Interviewer: Which surface of the target does this binder cover?

Designer: A patch of strands and loops, plus a neighbouring helix rich in leucine and valine, on an SsgA family sporulation/cell division regulator from Streptomycetaceae. All structures and outcomes here are predictions, with no measurements behind them.

Interviewer: The target sequence is: MPVPLEVVGSDLTVLVPGFLWYDVGEPYAVHLDIYTGHSEPITWFFARDLLRTGLREPAGHGDVTIRTDSRERPGHVLITLTGEHSTALMRAQASDIEYFLRQTDDLVLPGTEHEHLDLDTVVGQLLGRPAP

The starting 93-residue minibinder is: MSELEKRLLRKLKRVSRELNKIYPDKKIELDLIKTSYGQSLLVIYVRPRGKTGRMYFVPLSESFIKEMVNIEESDEEFGRKFFNNFKKVYYGQ

Predicted complex (target, then binder):
């Protein structure tokens, strides 16, 4: 899903193409591709549930956070992306995020993600045990 | 977050530091988050030097959380085994 992103700078705001996508094989994750003028986009990963929570209150993990921009730009969210050498601040319409999440919910209902994974096998293998 | 989950998170942070010593050609972070509906997720972030990183989300049951907290290995030994197993699961190695 295309999602226009406003890159918030010190004195300049720049619009860049963003693209949100969801893979049912990774049912807990959402992906954001950001096109910065290079041949390949930069892909960022979110927990789907944290992206949903960020529409109501500040949420995030590691290098990615999302929060509402209710004071400055109602109906928008701020996404903070921390790279190895820089931090980017992006603004998106909350309605675009909500629509995307609704589409992912039609594919995989929240709370049923485990039905798309072989949980006992994956976790057991990570701990060095064969799953039944 | 429960006390058991807090203990696991502290362990995961220690293991992350050990992994970054073992594999200096990449950044590895382990984290624990909880969804709004109560599902604990292990977050595995791997960024090779000079490249973008990738994040993996692994749901954990309470029994697996207890198992990971109670493992009687050093953080280094746990980290080596865990990441070798991770590569088998996600990289096919």
């Amino acid at each position: 899903m295309p999602v226009p992103l406003e890159v918030v700078g010190s004195d300049l705001t720049v619009l860049v193409p963003g693209f949100l996508w969801y893979d049912v094989g990774e049912p807990y994750a959402v992906h954001l591709d950001i096109y910065t003028g290079h041949s390949e986009p930069i892909t960022w990963f979110f927990a789907r549930d944290l992206l949903r929570t960020g529409l109501r209150e500040p949420a995030g993990h590691g290098d990615v956070t999302i929060r509402t921009d209710s004071r400055e730009r109602p109906g928008h969210v701020l996404i903070t992306l921390t790279g190895e050498h820089s931090t980017a601040l992006m603004r998106a319409q909350a309605s675009d995020i909500e629509y995307f999440l609704r589409q992912t919910d039609d594919l995989v209902l929240p709370g049923t993600e485990h039905e798309h994974l072989d949980l006992d096998t994956v976790v057991g293998q990570l701990l060095g045990r064969p799953a039944p | 977050m429960s006390e058991l989950e807090k203990r696991l998170l502290r362990k995961l942070k220690r293991v992350s530091r050990e992994l970054n010593k073992i594999y200096p050609d990449k950044k590895i972070e382990l984290d624990l988050i909880k969804t709004s509906y109560g599902q604990s997720l292990l977050v595995i972030y791997v960024r090779p030097r000079g490249k973008t990183g990738r994040m993996y989300f692994v749901p954990l049951s309470e029994s697996f959380i207890k198992e990971m907290v109670n493992i009687e290995e050093s953080d280094e030994e746990f980290g080596r085994k865990f990441f070798n197993n991770f590569k088998k699961v996600y990289y096919g190695q």

How do they meet?

Designer: The binder's third strand sets Phe57 against target Tyr28, Ala29, Phe46, Ala47 and His61. Its second and third helices cover target Val123, Leu126 and Leu127, while a loop reaches target Asp49 and Glu113.

Interviewer: The first round gives the binder leucine in place of Phe64 and histidine in place of Phe86. Is it likely to gain or lose affinity?

Designer: Likely neither, so the start remains the running best. On the second helix, leucine keeps phenylalanine's contacts with target Val123 and Leu127. Binder position 86 only grazes target Leu126 either way.

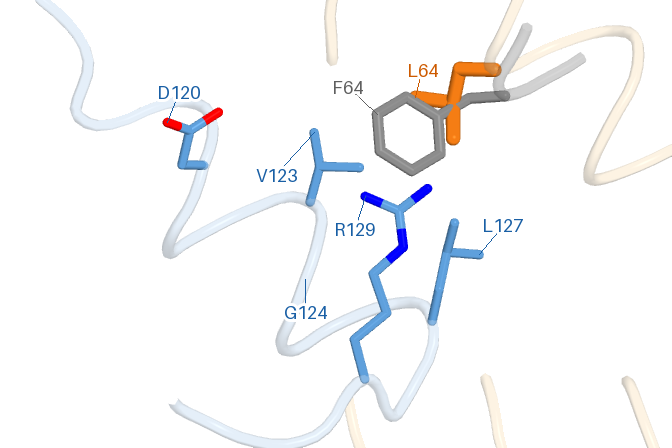
Leucine in place of Phe64 near target Val123 and Leu127, with the old side chain gray, the new orange and target residues blue. The close-ups each come from a single predicted structure, whose polar contacts are dashed; the text follows the consensus of the predictions, so the two can differ.

Interviewer: What would you expect from isoleucine in place of Phe57 and arginine in place of Met68?

Designer: Much weaker binding, probably. No reliable bound arrangement emerges, so I can only infer harm from removing the central aromatic ring, bringing charge beside target Leu127, or both.

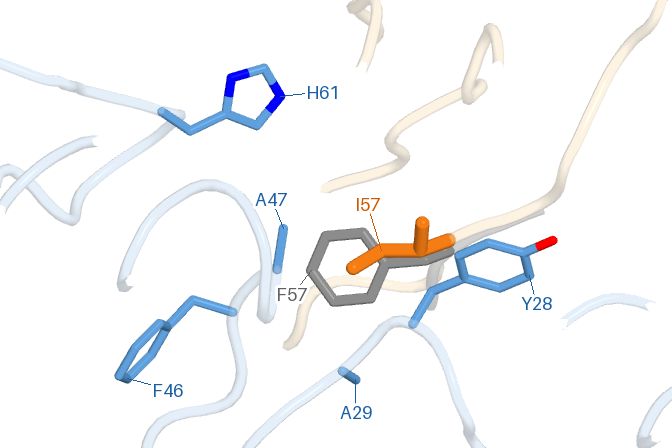
Isoleucine in place of Phe57, with target Tyr28, Phe46 and His61.

Interviewer: Do histidine in place of Arg47 and aspartate in place of Phe57 improve affinity?

Designer: No, predicted affinity drops, and the binder's placement is uncertain. Binder Arg47 originally meets target Glu84, while aspartate plausibly suits the ring's largely nonpolar site poorly.

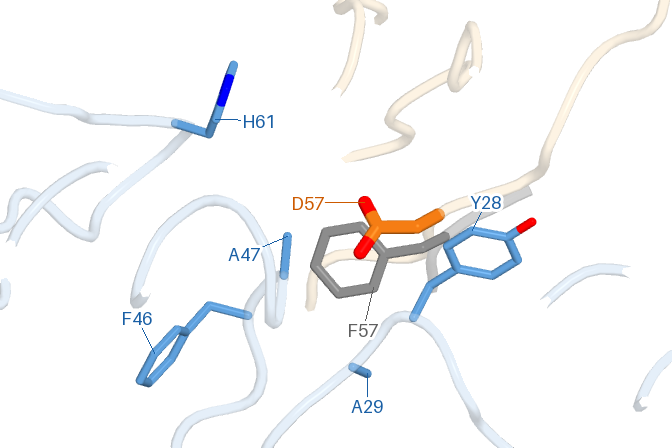
Aspartate in place of Phe57, with target Ala29, Phe46 and Ala47.

Interviewer: Would isoleucine in place of Tyr37 and tryptophan in place of Phe57 help or hurt?

Designer: Hurt badly, by prediction, with no dependable model of the complex. Tryptophan may be too bulky, and isoleucine cannot reproduce tyrosine's hydrogen bond to target Glu113.

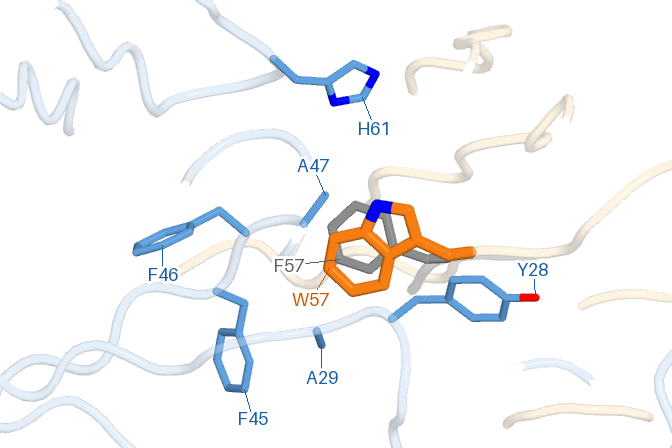
Tryptophan in place of Phe57, with target Tyr28, Phe45 and Phe46.

Interviewer: With valine in place of Ile33 and arginine in place of Leu41, does the binder attach better?

Designer: No, it is predicted to attach far less well, and its position is unresolved. These strand residues originally touch target Leu50 and His61, and Tyr28, respectively. Shortening one and charging the other may spoil that packing.

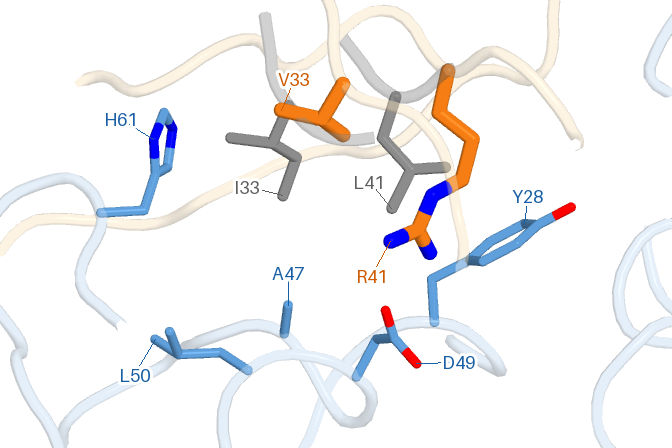
Arginine in place of Leu41 and valine in place of Ile33, with target Tyr28, Leu50 and His61.

Interviewer: Is affinity likely to rise or fall with asparagine in place of Arg54 and aspartate in place of Phe64?

Designer: It probably holds. Asparagine gives up a salt bridge to target Glu26, while aspartate forms one with target Arg129 and still touches Val123. The changes may offset each other.

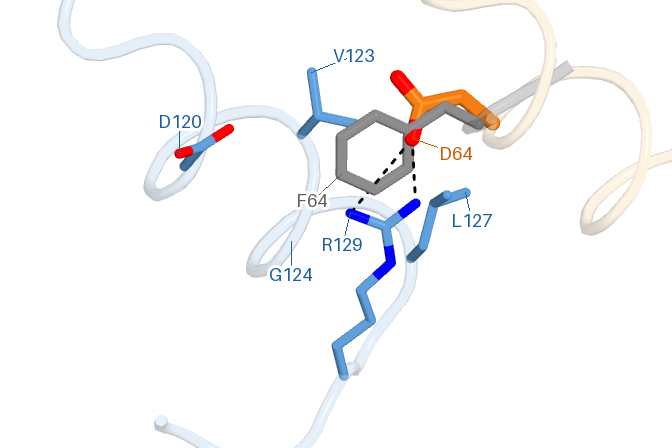
Aspartate in place of Phe64, with target Val123 and Arg129.

Interviewer: What should follow from methionine in place of Tyr45 and leucine in place of Phe78?

Designer: Expect weaker binding. Tyrosine's faint contact with target Asp63 goes, as does phenylalanine's packing against target Leu127. Leucine may be too short to reach from the third helix.

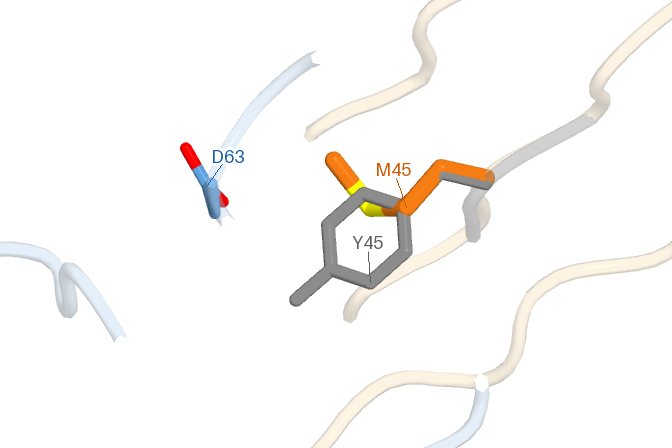
Methionine in place of Tyr45, with target Asp63.

Interviewer: Does affinity improve with asparagine in place of Tyr37 and tyrosine in place of Phe64?

Designer: No, computed affinity is steady, and the start is still the running best. Asparagine loses the hydrogen bond to target Glu113, but the new tyrosine bonds to the backbone of target Asp120, perhaps compensating.

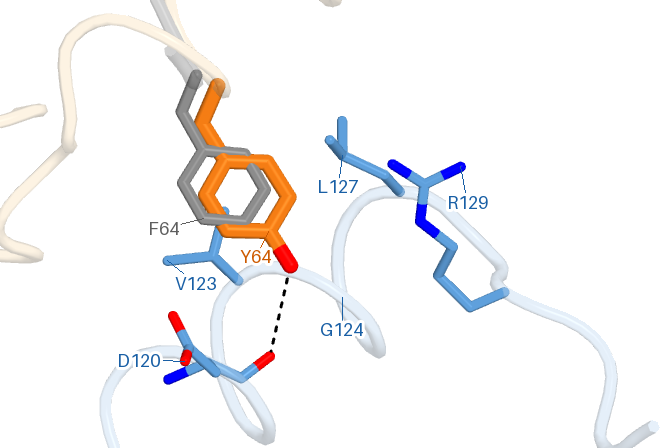
Tyrosine in place of Phe64, with target Asp120, Val123 and Leu127.

Interviewer: Would arginine in place of Ser61 and histidine in place of Phe64 help or hurt?

Designer: Help, the prediction says, and both mutations enter the running best. Where the loop serine has no lasting contact, arginine lies against target Leu119 and forms a salt bridge with Asp120. Histidine meets target Leu119 and Val123. Pairing a charge beside the hydrophobic patch is a plausible benefit, though neither mutation is tested alone.

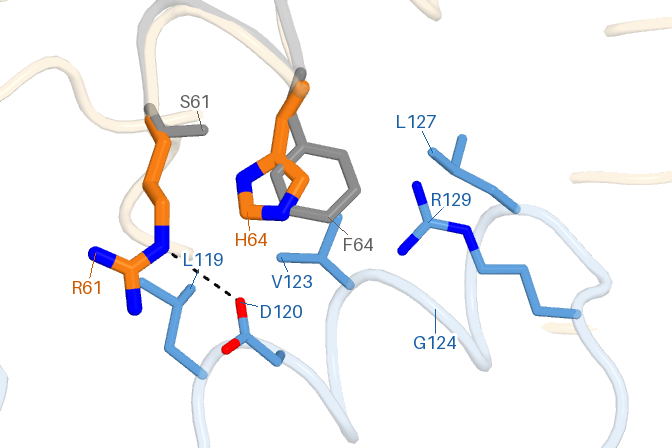
Histidine in place of Phe64 and arginine in place of Ser61, with target Leu119, Asp120 and Val123.

Interviewer: Does that design attach better with serine in place of Pro59 and tyrosine in place of His64?

Designer: No, about as before in the model, so neither is kept. Serine retains target Tyr28 but loses Leu117 and Leu119. Tyrosine hydrogen-bonds to target Asp120 and reaches Ala131 and Pro132, possibly balancing that.

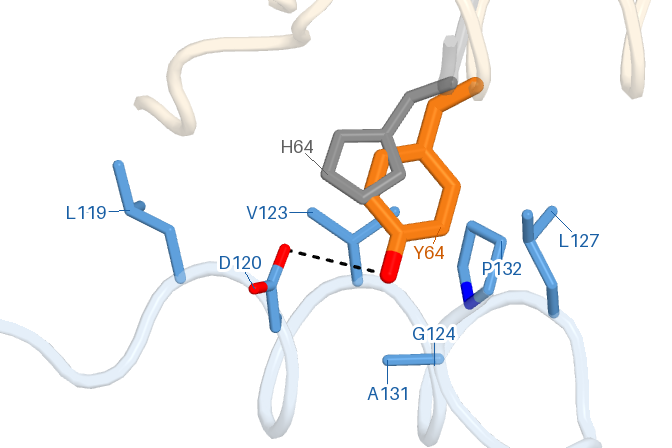
Tyrosine in place of His64, with target Asp120, Ala131 and Pro132.

Interviewer: Is a gain or loss likelier with alanine in place of Leu41 and methionine in place of Glu67?

Designer: A loss of affinity is likelier. Alanine no longer reaches target Tyr28. Methionine spreads along the target's tail but cannot keep glutamate's salt bridge to its Arg129. The added packing apparently fails to cover those losses.

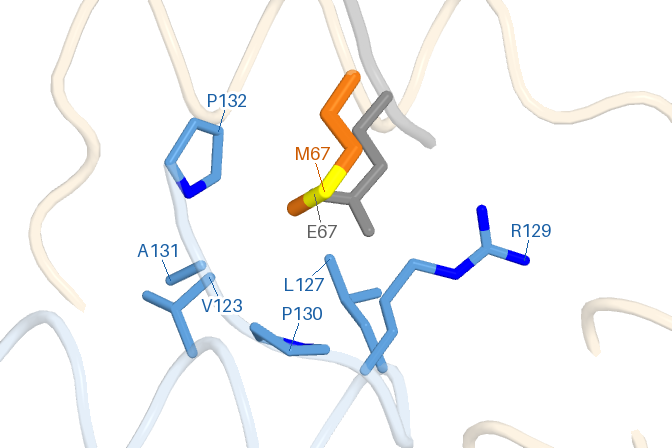
Methionine in place of Glu67, with target Leu127, Arg129 and Pro132.

Interviewer: What would you expect with asparagine in place of Thr52 and glycine in place of Pro59?

Designer: Stronger binding, probably, and both join the running best. The contacts don't explain it well: binder position 52 stays marginal near target Ile42, and glycine only brushes target Tyr28, Leu119 and Val123. A more flexible third strand might let its neighbours settle, since binder His64 gains packing against target Asp120.

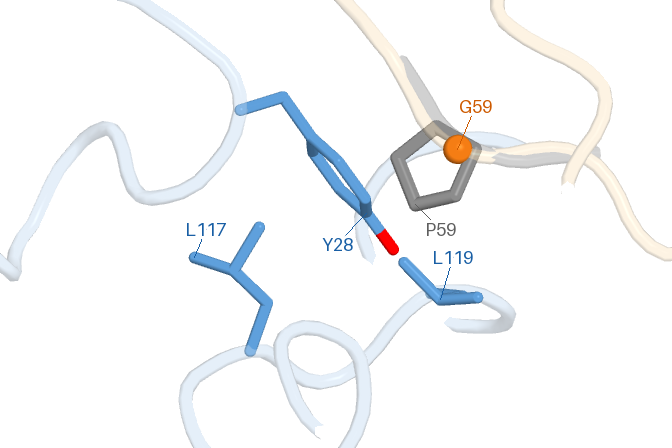
Glycine in place of Pro59, with target Tyr28, Leu117 and Leu119.

Interviewer: Do methionine in place of Val58 and tyrosine in place of His64 improve affinity?

Designer: No, modelled affinity drops. Methionine adds target Val122 and Val123 to its contacts, but both binder position 64 and Arg61 lose target Leu119. Tyrosine is tolerated in earlier rounds, so the two larger residues together may crowd this helix.

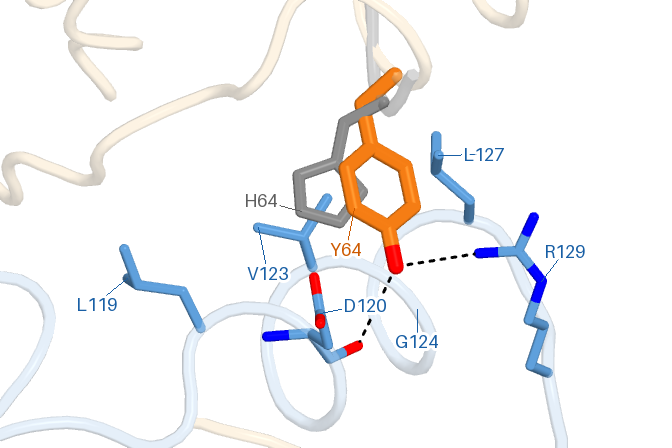
Tyrosine in place of His64, with target Leu119, Asp120 and Arg129.

Interviewer: Would serine in place of Tyr37 and phenylalanine in place of Leu41 help or hurt?

Designer: They are predicted to hurt greatly. Serine lets go of target Pro110, Gly111 and Glu113, while phenylalanine still meets target Tyr28. The earlier round with asparagine at binder position 37 holds steady, so extra bulk at 41 may share the blame.

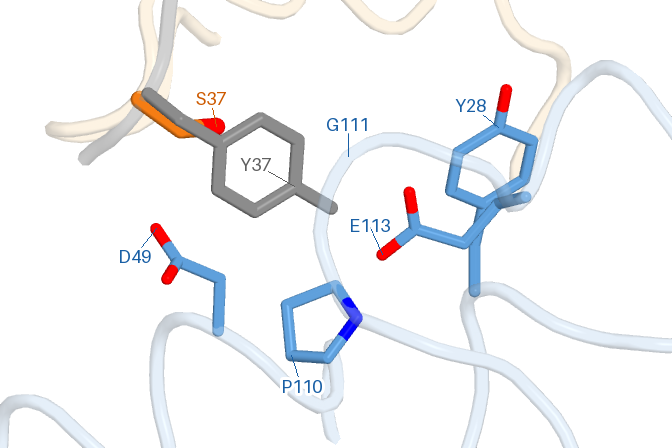
Serine in place of Tyr37, with target Pro110, Gly111 and Glu113.

Interviewer: With tryptophan in place of Gly59 and leucine in place of Met68, does it attach better?

Designer: No, far less well, by prediction. Leucine keeps contact with target Leu127. Tryptophan lodges against target Tyr28, His114 and Leu119, while binder Tyr37 loses target Glu113, suggesting that the large ring displaces its neighbours.

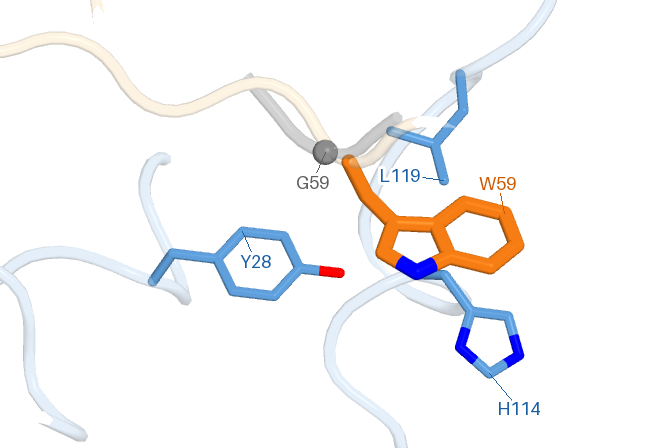
Tryptophan in place of Gly59, with target Tyr28, His114 and Leu119.

Interviewer: Is affinity likely to rise or fall with lysine in place of Arg54 and isoleucine in place of His64?

Designer: Likely to fall sharply. Lysine loses the salt bridge to target Glu26. Isoleucine keeps only target Val123, giving up Leu119 and the hydrogen bond to Asp120, and binder Arg61 also slips off Leu119. Unlike the earlier replacement of Arg54, this brings no new salt bridge, which may explain the difference.

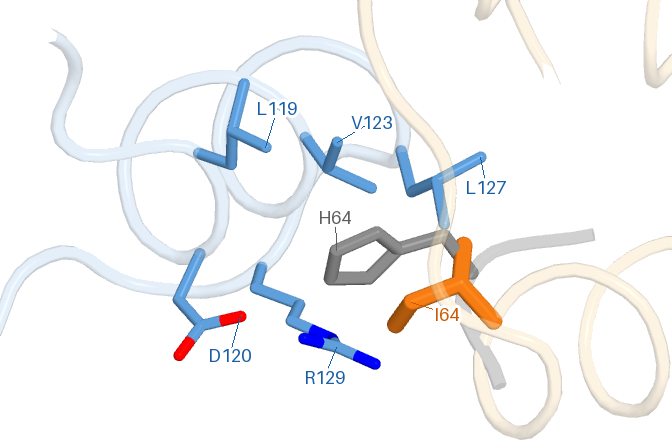
Isoleucine in place of His64, with target Leu119, Asp120 and Val123.

Interviewer: Which design is best overall?

Designer: The one carrying Asn52, Gly59, Arg61 and His64, predicted to bind far better than the start: MSELEKRLLRKLKRVSRELNKIYPDKKIELDLIKTSYGQSLLVIYVRPRGKNGRMYFVGLRESHIKEMVNIEESDEEFGRKFFNNFKKVYYGQ

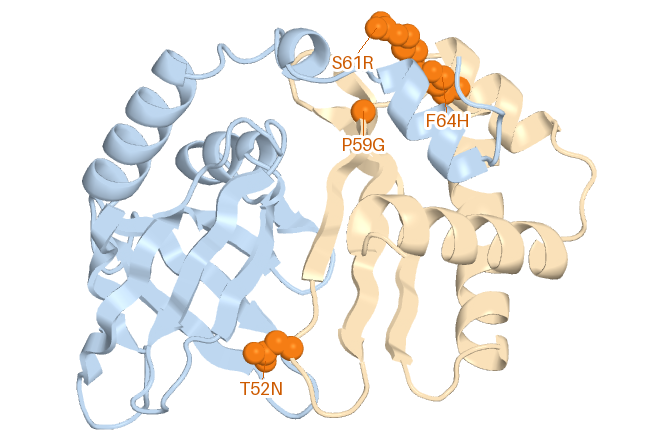
The final complex, with the target pale blue, the binder pale orange and the mutated side chains as orange spheres.

Interviewer: What does this target want from a binder?

Designer: The predictions favor a nonpolar centre: binder Phe57 against target Ala29, Phe46 and Ala47, binder Leu41 against target Tyr28, and binder Val58, Met68, Phe78 and Phe82 over target Leu126 and Leu127. Around it they favor matched polar groups, with binder Ser36, Tyr37, Arg54 and Glu67 meeting target Asp49, Glu113, Glu26 and Arg129, respectively. Binder position 64 accepts varied side chains, but histidine alongside Arg61 fares best, both engaging target Leu119 and Asp120.

Because the mutations come in pairs, individual preferences remain inferences. Still, the predictions favor keeping binder position 59 small, and they weigh against replacing Phe57 or Leu41, or trading polar partnerships for extra packing.